Biochemist: Which surface does this minibinder cover on its target, a bacterial ThuA-like domain-containing protein?

The target's sequence: MSSKSRVVIVAGGEGGERTARYAAELERILEPLCQPEIFTGADAFKHLGRCRLLILLGQHDIQTLGDQHQPLTYAHKQCFGGYVSSGRPIVVVGAAIRSFSEWPRFAELIGFQLEKPPANQSFSDKHTLALHDEEHPIIQGVQHVPGTALWTGIPVPTGGVEMTVVASTWYDSAHIPVVAIGEGGARPGAGPSCYLALRDAPETLQDPTLRSLWRNTVTWALEEGHSASLAGAEKQ

The starting binder's sequence: MVILSYVGDYVFEVRYGDEPWTEYKLEENEEFAYNFAKDEAKRTGKKVKLKITLVKGDMRITPFKKTFEPQ

The two are predicted to dock like this:
């Protein structure tokens, strides 16, 4: 019988206790699937040695946090870079896309950067998903995002990554990505990245559809990371 | 087709079975690319994968993917 895969959840950043509570609830949701562990800030990167999936929560940005920001040390950069180059997957959650801007390589390694910041929000009860890849495992059984869960920033790929939009929703005057996958590019050996347009609002994790989205995302990411590792990245 | 908040030039890419992807310029609408890939699966008897991709400089964003079975 195989042991459950270790998953590191990075908490902290601008949201503080809000992000910590989100991480704790997410840990509970994911426990049947894997061994989630929560670490705060950049020190989480020192715990990636046997980690099979990294989930980035919270906005860890020096310009927003000032003196409370935990900047990346050389060791953090080496550990994070090593994680990515080994083909292991990353999930980037909403505002986390803005994290560690003092090190521009970070955006290239996660494969996404922010094109447009989040807009002033008008929350509907639900944001219905438009499905761009209907058979993708992540969006199976997922018809909406609760209005309070939506993070309205607009990502673009970076670091040579090709970004596939799996699901989007109408916001303001156009569709914005809600689920996007980053693959390939100039990141040698990099595994897939997944962007989720979610706020770290803990109460939203009571929604059964959002819980399904998270379970689907983690299951997909763990399977993709394992398959890529076994295949030696040459099997298509 | 759902309009995303990105601006750029569109291409579509087709993969026959296990062959490499072939890229075409999207000079018409997305329905053309859809029907092209569907018809190619019928014509060749192969599984055909379609991607519609926005290209801007080095940036590639794929807002649509579909696999067509030869039937």
């Amino acid at each position: 019988m195989s042991s459950k895969s270790r998953v590191v959840i990075v908490a902290g950043g601008e949201g503080g206790e809000r992000t910590a509570r989100y991480a704790a609830e997410l840990e509970r949701i994911l426990e049947p699937l894997c061994q989630p562990e929560i670490f705060t800030g950049a020190d989480a990167f020192k715990h990636l040695g046997r980690c099979r999936l990294l989930i980035l929560l919270g906005q860890h940005d020096i310009q927003t946090l000032g003196d409370q920001h935990q900047p990346l040390t050389y060791a953090h950069k080496q550990c994070f870079g090593g994680y990515v180059s080994s083909g292991r997957p990353i999930v980037v959650v909403g505002a986390a896309i803005r994290s560690f801007s003092e090190w521009p390589r970070f955006a290239e390694l996660i494969g996404f950067q922010l094109e447009k910041p989040p807009a002033n929000q008008s929350f509907s009860d639900k944001h219905t998903l438009a499905l761009h890849d209907e058979e993708h495992p992540i969006i199976q059984g997922v018809q909406h995002v609760p209005g309070t869960a939506l993070w309205t920033g607009i990502p673009v790929p970076t670091g040579g990554v090709e970004m596939t939009v799996v699901a989007s929703t109408w916001y303001d005057s156009a569709h914005i990505p809600v689920v996007a996958i980053g693959e390939g590019g100039a990141r040698p050996g990099a595994g897939p990245s997944c962007y989720l347009a979610l706020r770290d609002a803990p109460e939203t994790l009571q929604d059964p559809t959002l819980r399904s989205l998270w379970r689907n995302t983690v299951t997909w990411a763990l399977e993709e990371g394992h398959s890529a590792s076994l295949a030696g990245a040459e099997k298509q | 087709m759902v309009i995303l908040s990105y601006v750029g030039d569109y291409v579509f890419e087709v993969r026959y079975g296990d062959e490499p992807w072939t890229e075409y310029k999207l000079e018409e609408n997305e329905e053309f690319a859809y029907n092209f890939a569907k018809d190619e699966a019928k014509r060749t008897g192969k599984k055909v994968k379609l991607k519609i991709t926005l290209v801007k400089g080095d940036m590639r964003i794929t807002p649509f993917k579909k696999t067509f079975e030869p039937q």

Structural biologist: A patch of strands and neighbouring loops. The binder's fourth strand pairs with the backbone of target Met163 and Val165, while its N-terminal loop lies across target His132, Ile154 and His175. Residues numbered above 100 are always the target's. These structures and outcomes all come from prediction, with no binding measurements behind them.

Biochemist: What happens with phenylalanine in place of Tyr6 and asparagine in place of Pro20?

Structural biologist: Predicted binding is essentially unchanged, so the starting design remains the reference, our best so far. Tyr6 nestles among target Ile154, Pro155, Val156, Met163 and Pro177 and hydrogen-bonds to the Pro155 backbone. Phenylalanine, lacking the hydroxyl, holds no steady contact, and the contacts don't explain why that is tolerated. Loop position 20 stays off the interface.

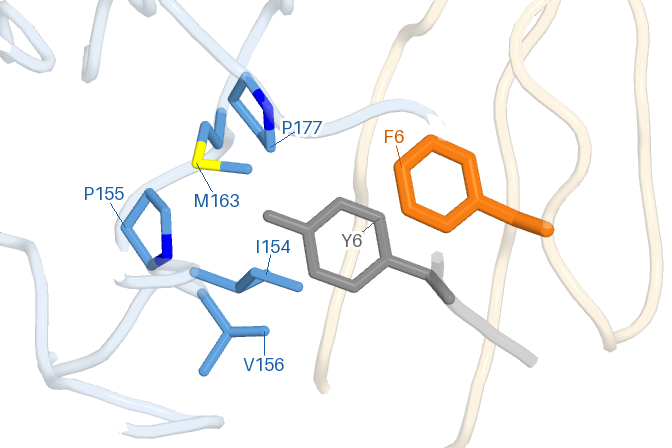
Phenylalanine (orange) in place of Tyr6 (gray), with target Ile154, Pro155, Val156, Met163 and Pro177 in blue. These views use one predicted model apiece and draw its polar contacts as dashes; the text follows the consensus of the predictions, so the two can differ.

Biochemist: And methionine in place of Leu4, with arginine in place of Lys65?

Structural biologist: The variant is about level with the reference. Methionine keeps leucine's contacts with target His132, Val165 and His175 and reaches Ser168 and Pro177. Arginine, on the fourth strand, adds contact with Asp133 and a hydrogen bond to Thr164. Extra contacts need not bring a gain.

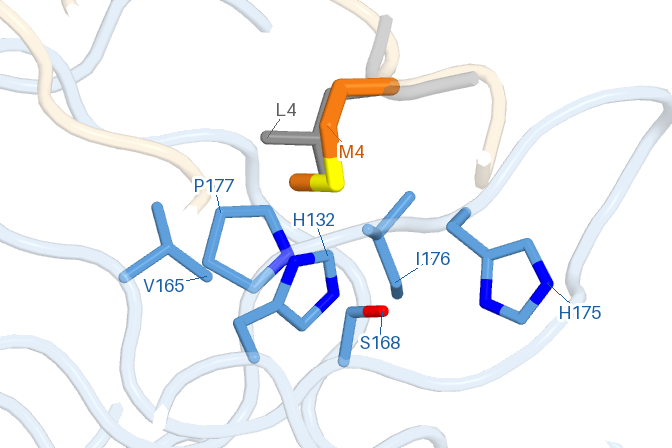
Methionine in place of Leu4, with target His132, Val165, Ser168, His175 and Pro177.

Biochemist: What about leucine in place of Ile3 and asparagine in place of Ile61?

Structural biologist: Predicted binding is greatly reduced, and the binder cannot be placed reliably. Ile3 bonds to target His175 through its backbone, while Ile61 rests against Pro157 and Met163. A polar amide probably suits those nonpolar neighbours badly, though the two changes aren't separated.

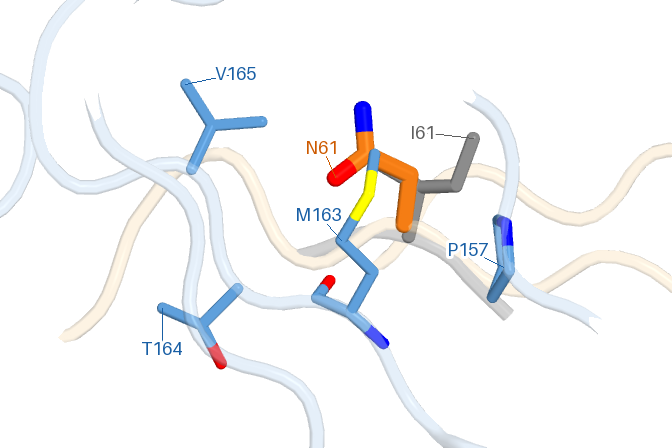
Asparagine in place of Ile61, overlaid on the earlier pose, with target Pro157, Met163, Thr164 and Val165.

Biochemist: Arginine in place of Glu13?

Structural biologist: That is expected to help, and it becomes the reference. Glutamate, on the first strand, has no lasting partner, whereas arginine forms a salt bridge with target Glu162, so complementary charge is the likely reason. Binder Arg60 gives up its own bridge to Glu162, and Thr62 gains a hydrogen bond there.

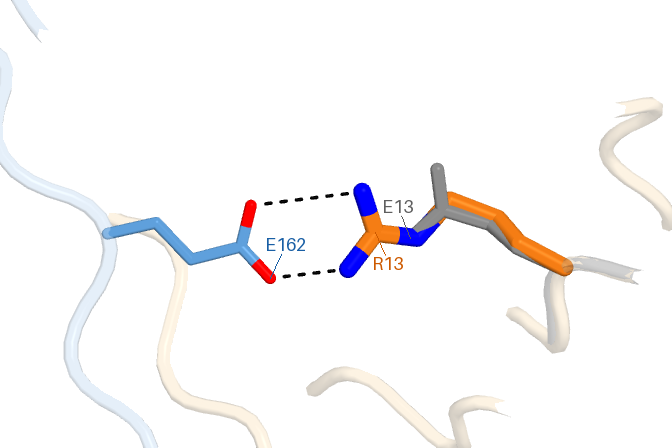
Arginine in place of Glu13, with target Glu162.

Biochemist: How about phenylalanine in place of Ile3, and valine in place of both Leu4 and Ile61?

Structural biologist: It is a far poorer predicted binder, with no dependable placement. Ile3 only grazes target His175 in the reference, but Leu4 and Ile61 both pack against the target. Shorter valines may leave gaps, or the new ring may not fit.

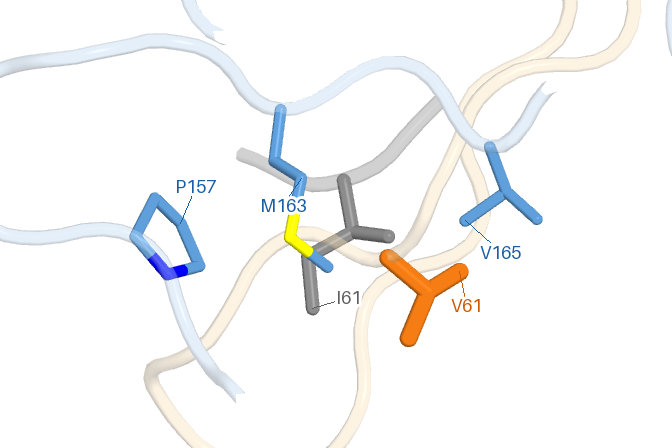
Valine in place of Ile61, overlaid on the earlier pose, with target Pro157, Met163 and Val165.

Biochemist: Glutamine in place of Ile3, leucine in place of Phe64 and valine in place of Thr67?

Structural biologist: Predicted binding is about the same, and the reference stays. Gln3 makes a backbone hydrogen bond with target His175, which needs no particular side chain. On the fourth strand, position 64 loses a faint touch on His132, and position 67 has no steady contact either way.

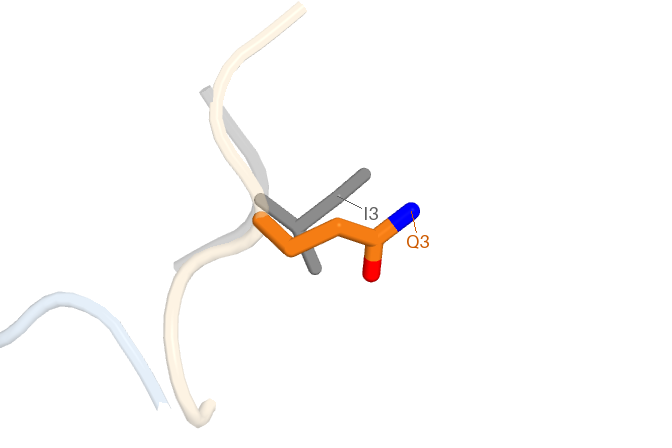
Glutamine in place of Ile3, with no target residue near enough to draw.

Biochemist: What does aspartate in place of Glu27 do?

Structural biologist: It is expected neither to help nor to hurt, and isn't kept. The charge is conserved at a loop position outside the interface. Elsewhere, binder Val2 picks up contact with target Ala130.

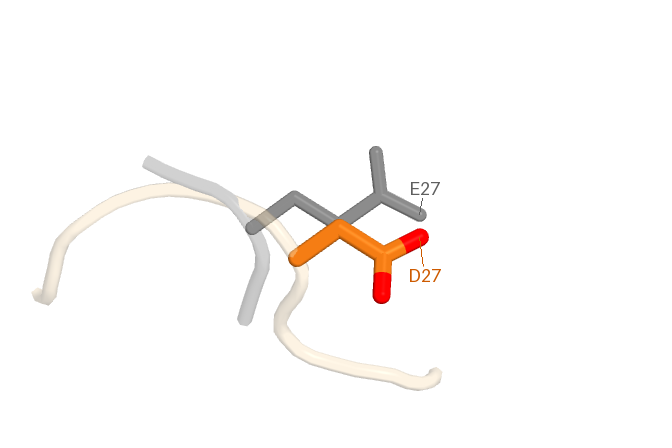
Aspartate in place of Glu27, with no target residue close enough to show.

Biochemist: And proline in place of Ser5, with leucine in place of Glu30?

Structural biologist: Predicted binding is improved, and both carry forward. Serine's backbone hydrogen bond with target His175 gives way to a proline ring against Ile154, a nonpolar pairing that may also stiffen the loop. Binder Arg60 regains its bridge to Glu162, and Lys65 its backbone bond with His132. Position 30, in the helix, doesn't engage the target, but its contribution can't be excluded.

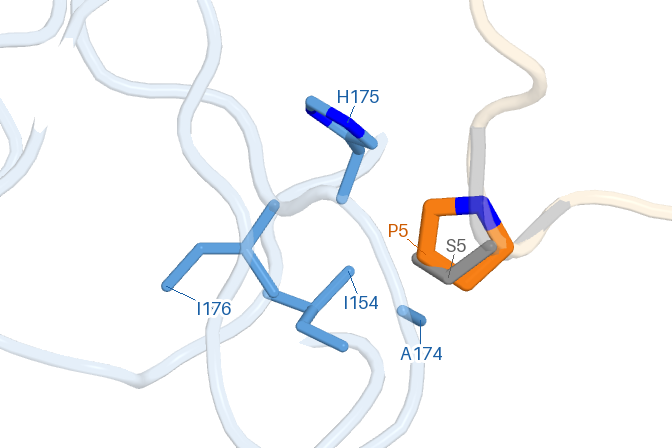
Proline in place of Ser5, with target Ile154, Ala174, His175 and Ile176.

Biochemist: Phenylalanine in place of Ile61?

Structural biologist: This is predicted to weaken binding sharply, leaving no trustworthy pose. Isoleucine fits against target Pro157 and Met163, right where the strands pair. Phenylalanine is also hydrophobic, so size or shape is probably the trouble.

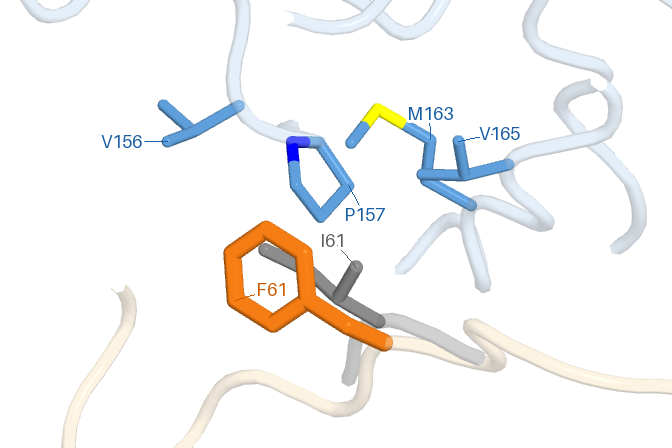
Phenylalanine in place of Ile61, with target Val156, Pro157, Met163 and Val165.

Biochemist: What about asparagine in place of Tyr6?

Structural biologist: It is far inferior by the score. Asparagine keeps none of tyrosine's contacts, the binder shifts, Leu4 leaves target His132 and His175, and Pro5 leaves Ile154. Since phenylalanine is tolerated in the starting design, the ring seems to matter more than the hydroxyl.

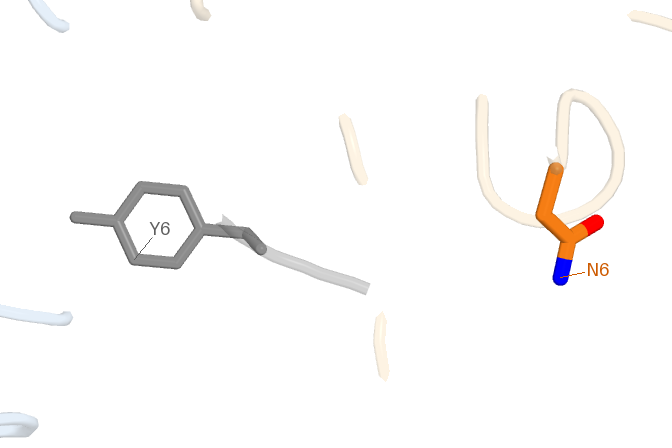
Asparagine in place of Tyr6, with the old binder overlaid on the new pose and no target residue near enough to draw.

Biochemist: Lysine in place of Leu4, arginine in place of Tyr6 and serine in place of Lys65?

Structural biologist: Together they are expected to hurt badly. The binder moves, and neither new loop residue settles on the target. Ser65 keeps the backbone bond with target His132 but loses lysine's salt bridge to Asp133. A charge at tyrosine's nonpolar site is one plausible cause.

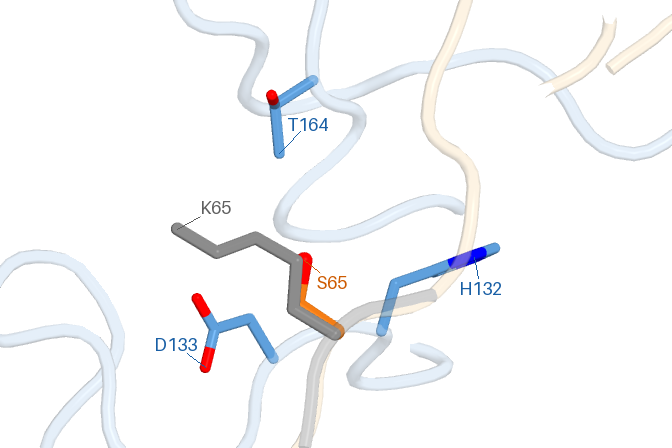
Serine in place of Lys65, with target His132, Asp133 and Thr164.

Biochemist: Lysine in place of Leu4, methionine in place of Pro63 and arginine in place of Phe64?

Structural biologist: These are predicted to strengthen binding greatly, making a new reference. Lys4 leaves leucine's site to lie against target Ser173 and Ala174, hydrogen-bonding to the serine. Binder Met1 now covers Ala130, His132 and His175, Met63 adds packing against Val165, and Arg64 merely brushes His132. The methionines may take over the surface leucine vacates, though no change can be credited alone.

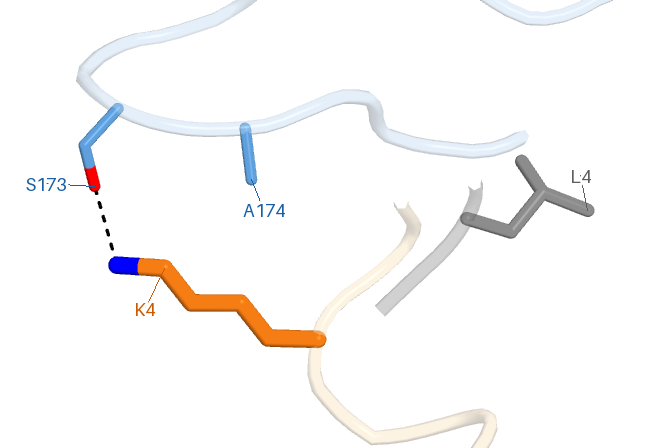
Lysine in place of Leu4, the old binder overlaid on the new pose, with target Ser173 and Ala174.

Biochemist: How about tyrosine in place of Pro5, asparagine in place of Asp58 and threonine in place of Arg64?

Structural biologist: Predicted binding is reduced. Tyrosine keeps proline's contacts with target Lys116 and Ile154 and trades Glu115 for Ala174, but binder Ile3 loses Ile154 and Lys4 loses Ser173. Positions 58 and 64 hardly meet the target, so a disturbed N-terminal loop is my guess.

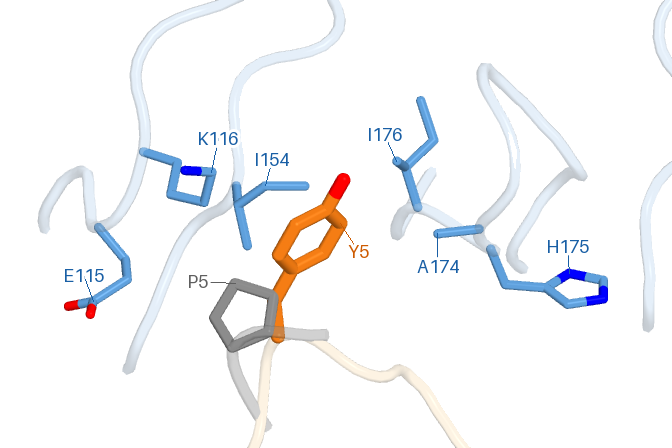
Tyrosine in place of Pro5, with target Glu115, Lys116, Ile154 and Ala174.

Biochemist: Alanine in place of Val2 and glutamine in place of Asp58?

Structural biologist: That gives a much poorer predicted binder. Position 2 loses its backbone bond with target His175, Met1 loses its packing, and loop position 58 no longer skims Gly160. Branched valine favors an extended backbone, which may hold the terminus in position.

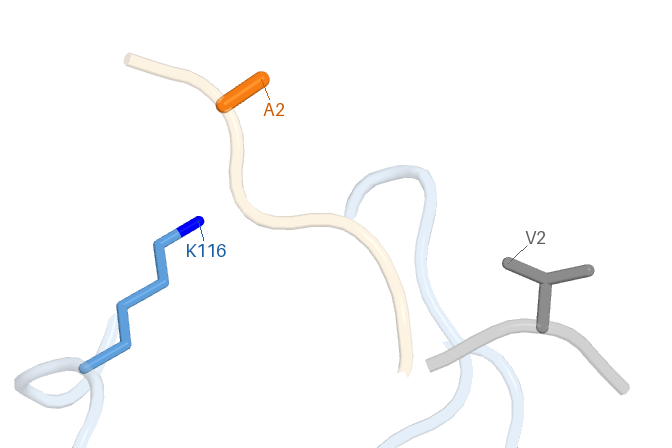
Alanine in place of Val2, the old binder overlaid on the new pose, with target Lys116.

Biochemist: And leucine in place of Ile3, with serine in place of Ile61?

Structural biologist: Predicted binding is severely reduced, and the pose becomes uncertain. In this reference Ile3 sits against target Ile154, His175 and Pro177, so either change could matter. Small, polar serine is unlikely to replace isoleucine's packing against Pro157 and Met163.

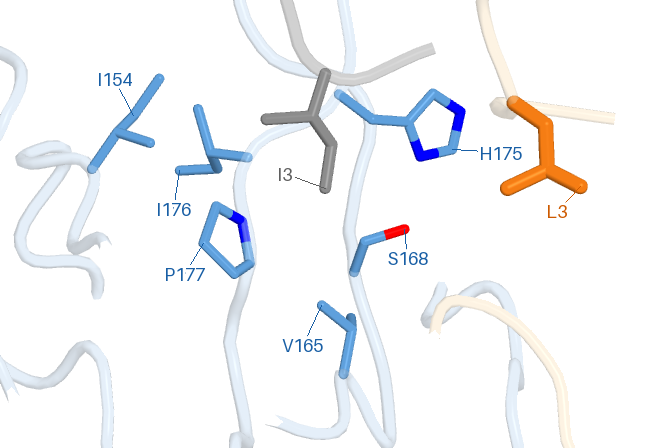
Leucine in place of Ile3, overlaid on the earlier pose, with target Ile154, His175 and Pro177.

Biochemist: Lysine in place of Ile3, alanine in place of Pro5 and phenylalanine in place of Arg13?

Structural biologist: By the score, this variant is far inferior. Lys3 only grazes target Lys116 and Ser173, Ala5 retains just Ile154, and binder Met1 comes away. Phenylalanine cannot keep the salt bridge to Glu162, although binder Lys51 forms one. Any of these losses may contribute.

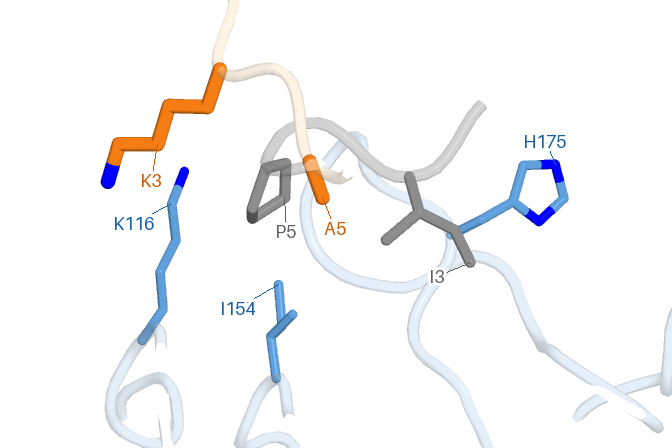
Lysine in place of Ile3 and alanine in place of Pro5, the old binder overlaid on the new pose, with target Lys116, Ile154 and His175.

Biochemist: Which design is best overall?

Structural biologist: The one carrying Lys4, Pro5, Arg13, Leu30, Met63 and Arg64. It is a far better predicted binder than the start, with a confidently modelled interface.

Its sequence: MVIKPYVGDYVFRVRYGDEPWTEYKLEENLEFAYNFAKDEAKRTGKKVKLKITLVKGDMRITMRKKTFEPQ

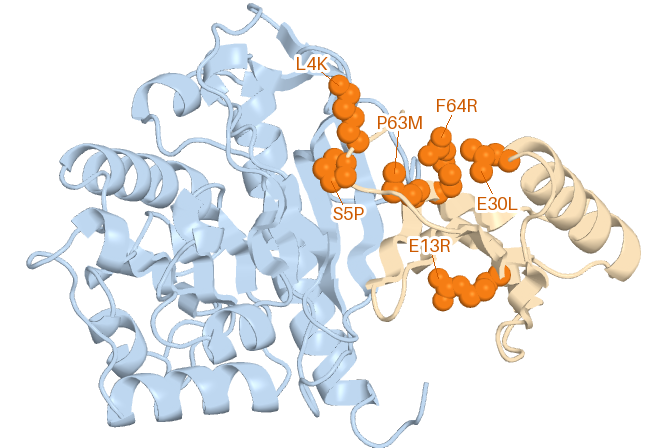
The final complex, with the target pale blue, the binder pale orange and side chains that differ from the start as orange spheres.

Biochemist: So what does this target want from a binder?

Structural biologist: The predictions favor a strand paired with target Met163 and Val165, carrying isoleucine at 61, and a positive charge at 13 facing Glu162. They favor an aromatic ring at 6 near Ile154 and Met163. With less certainty, since those changes come in groups, they favor methionine at 63 and a loop with nonpolar Met1, Val2 and Ile3 along target His175, Lys4 reaching Ser173, and Pro5 against Ile154. Avoid an aromatic ring at 61, and probably smaller or polar residues there too, along with small polar or charged residues at 6 and changes that pull the N-terminus off the target.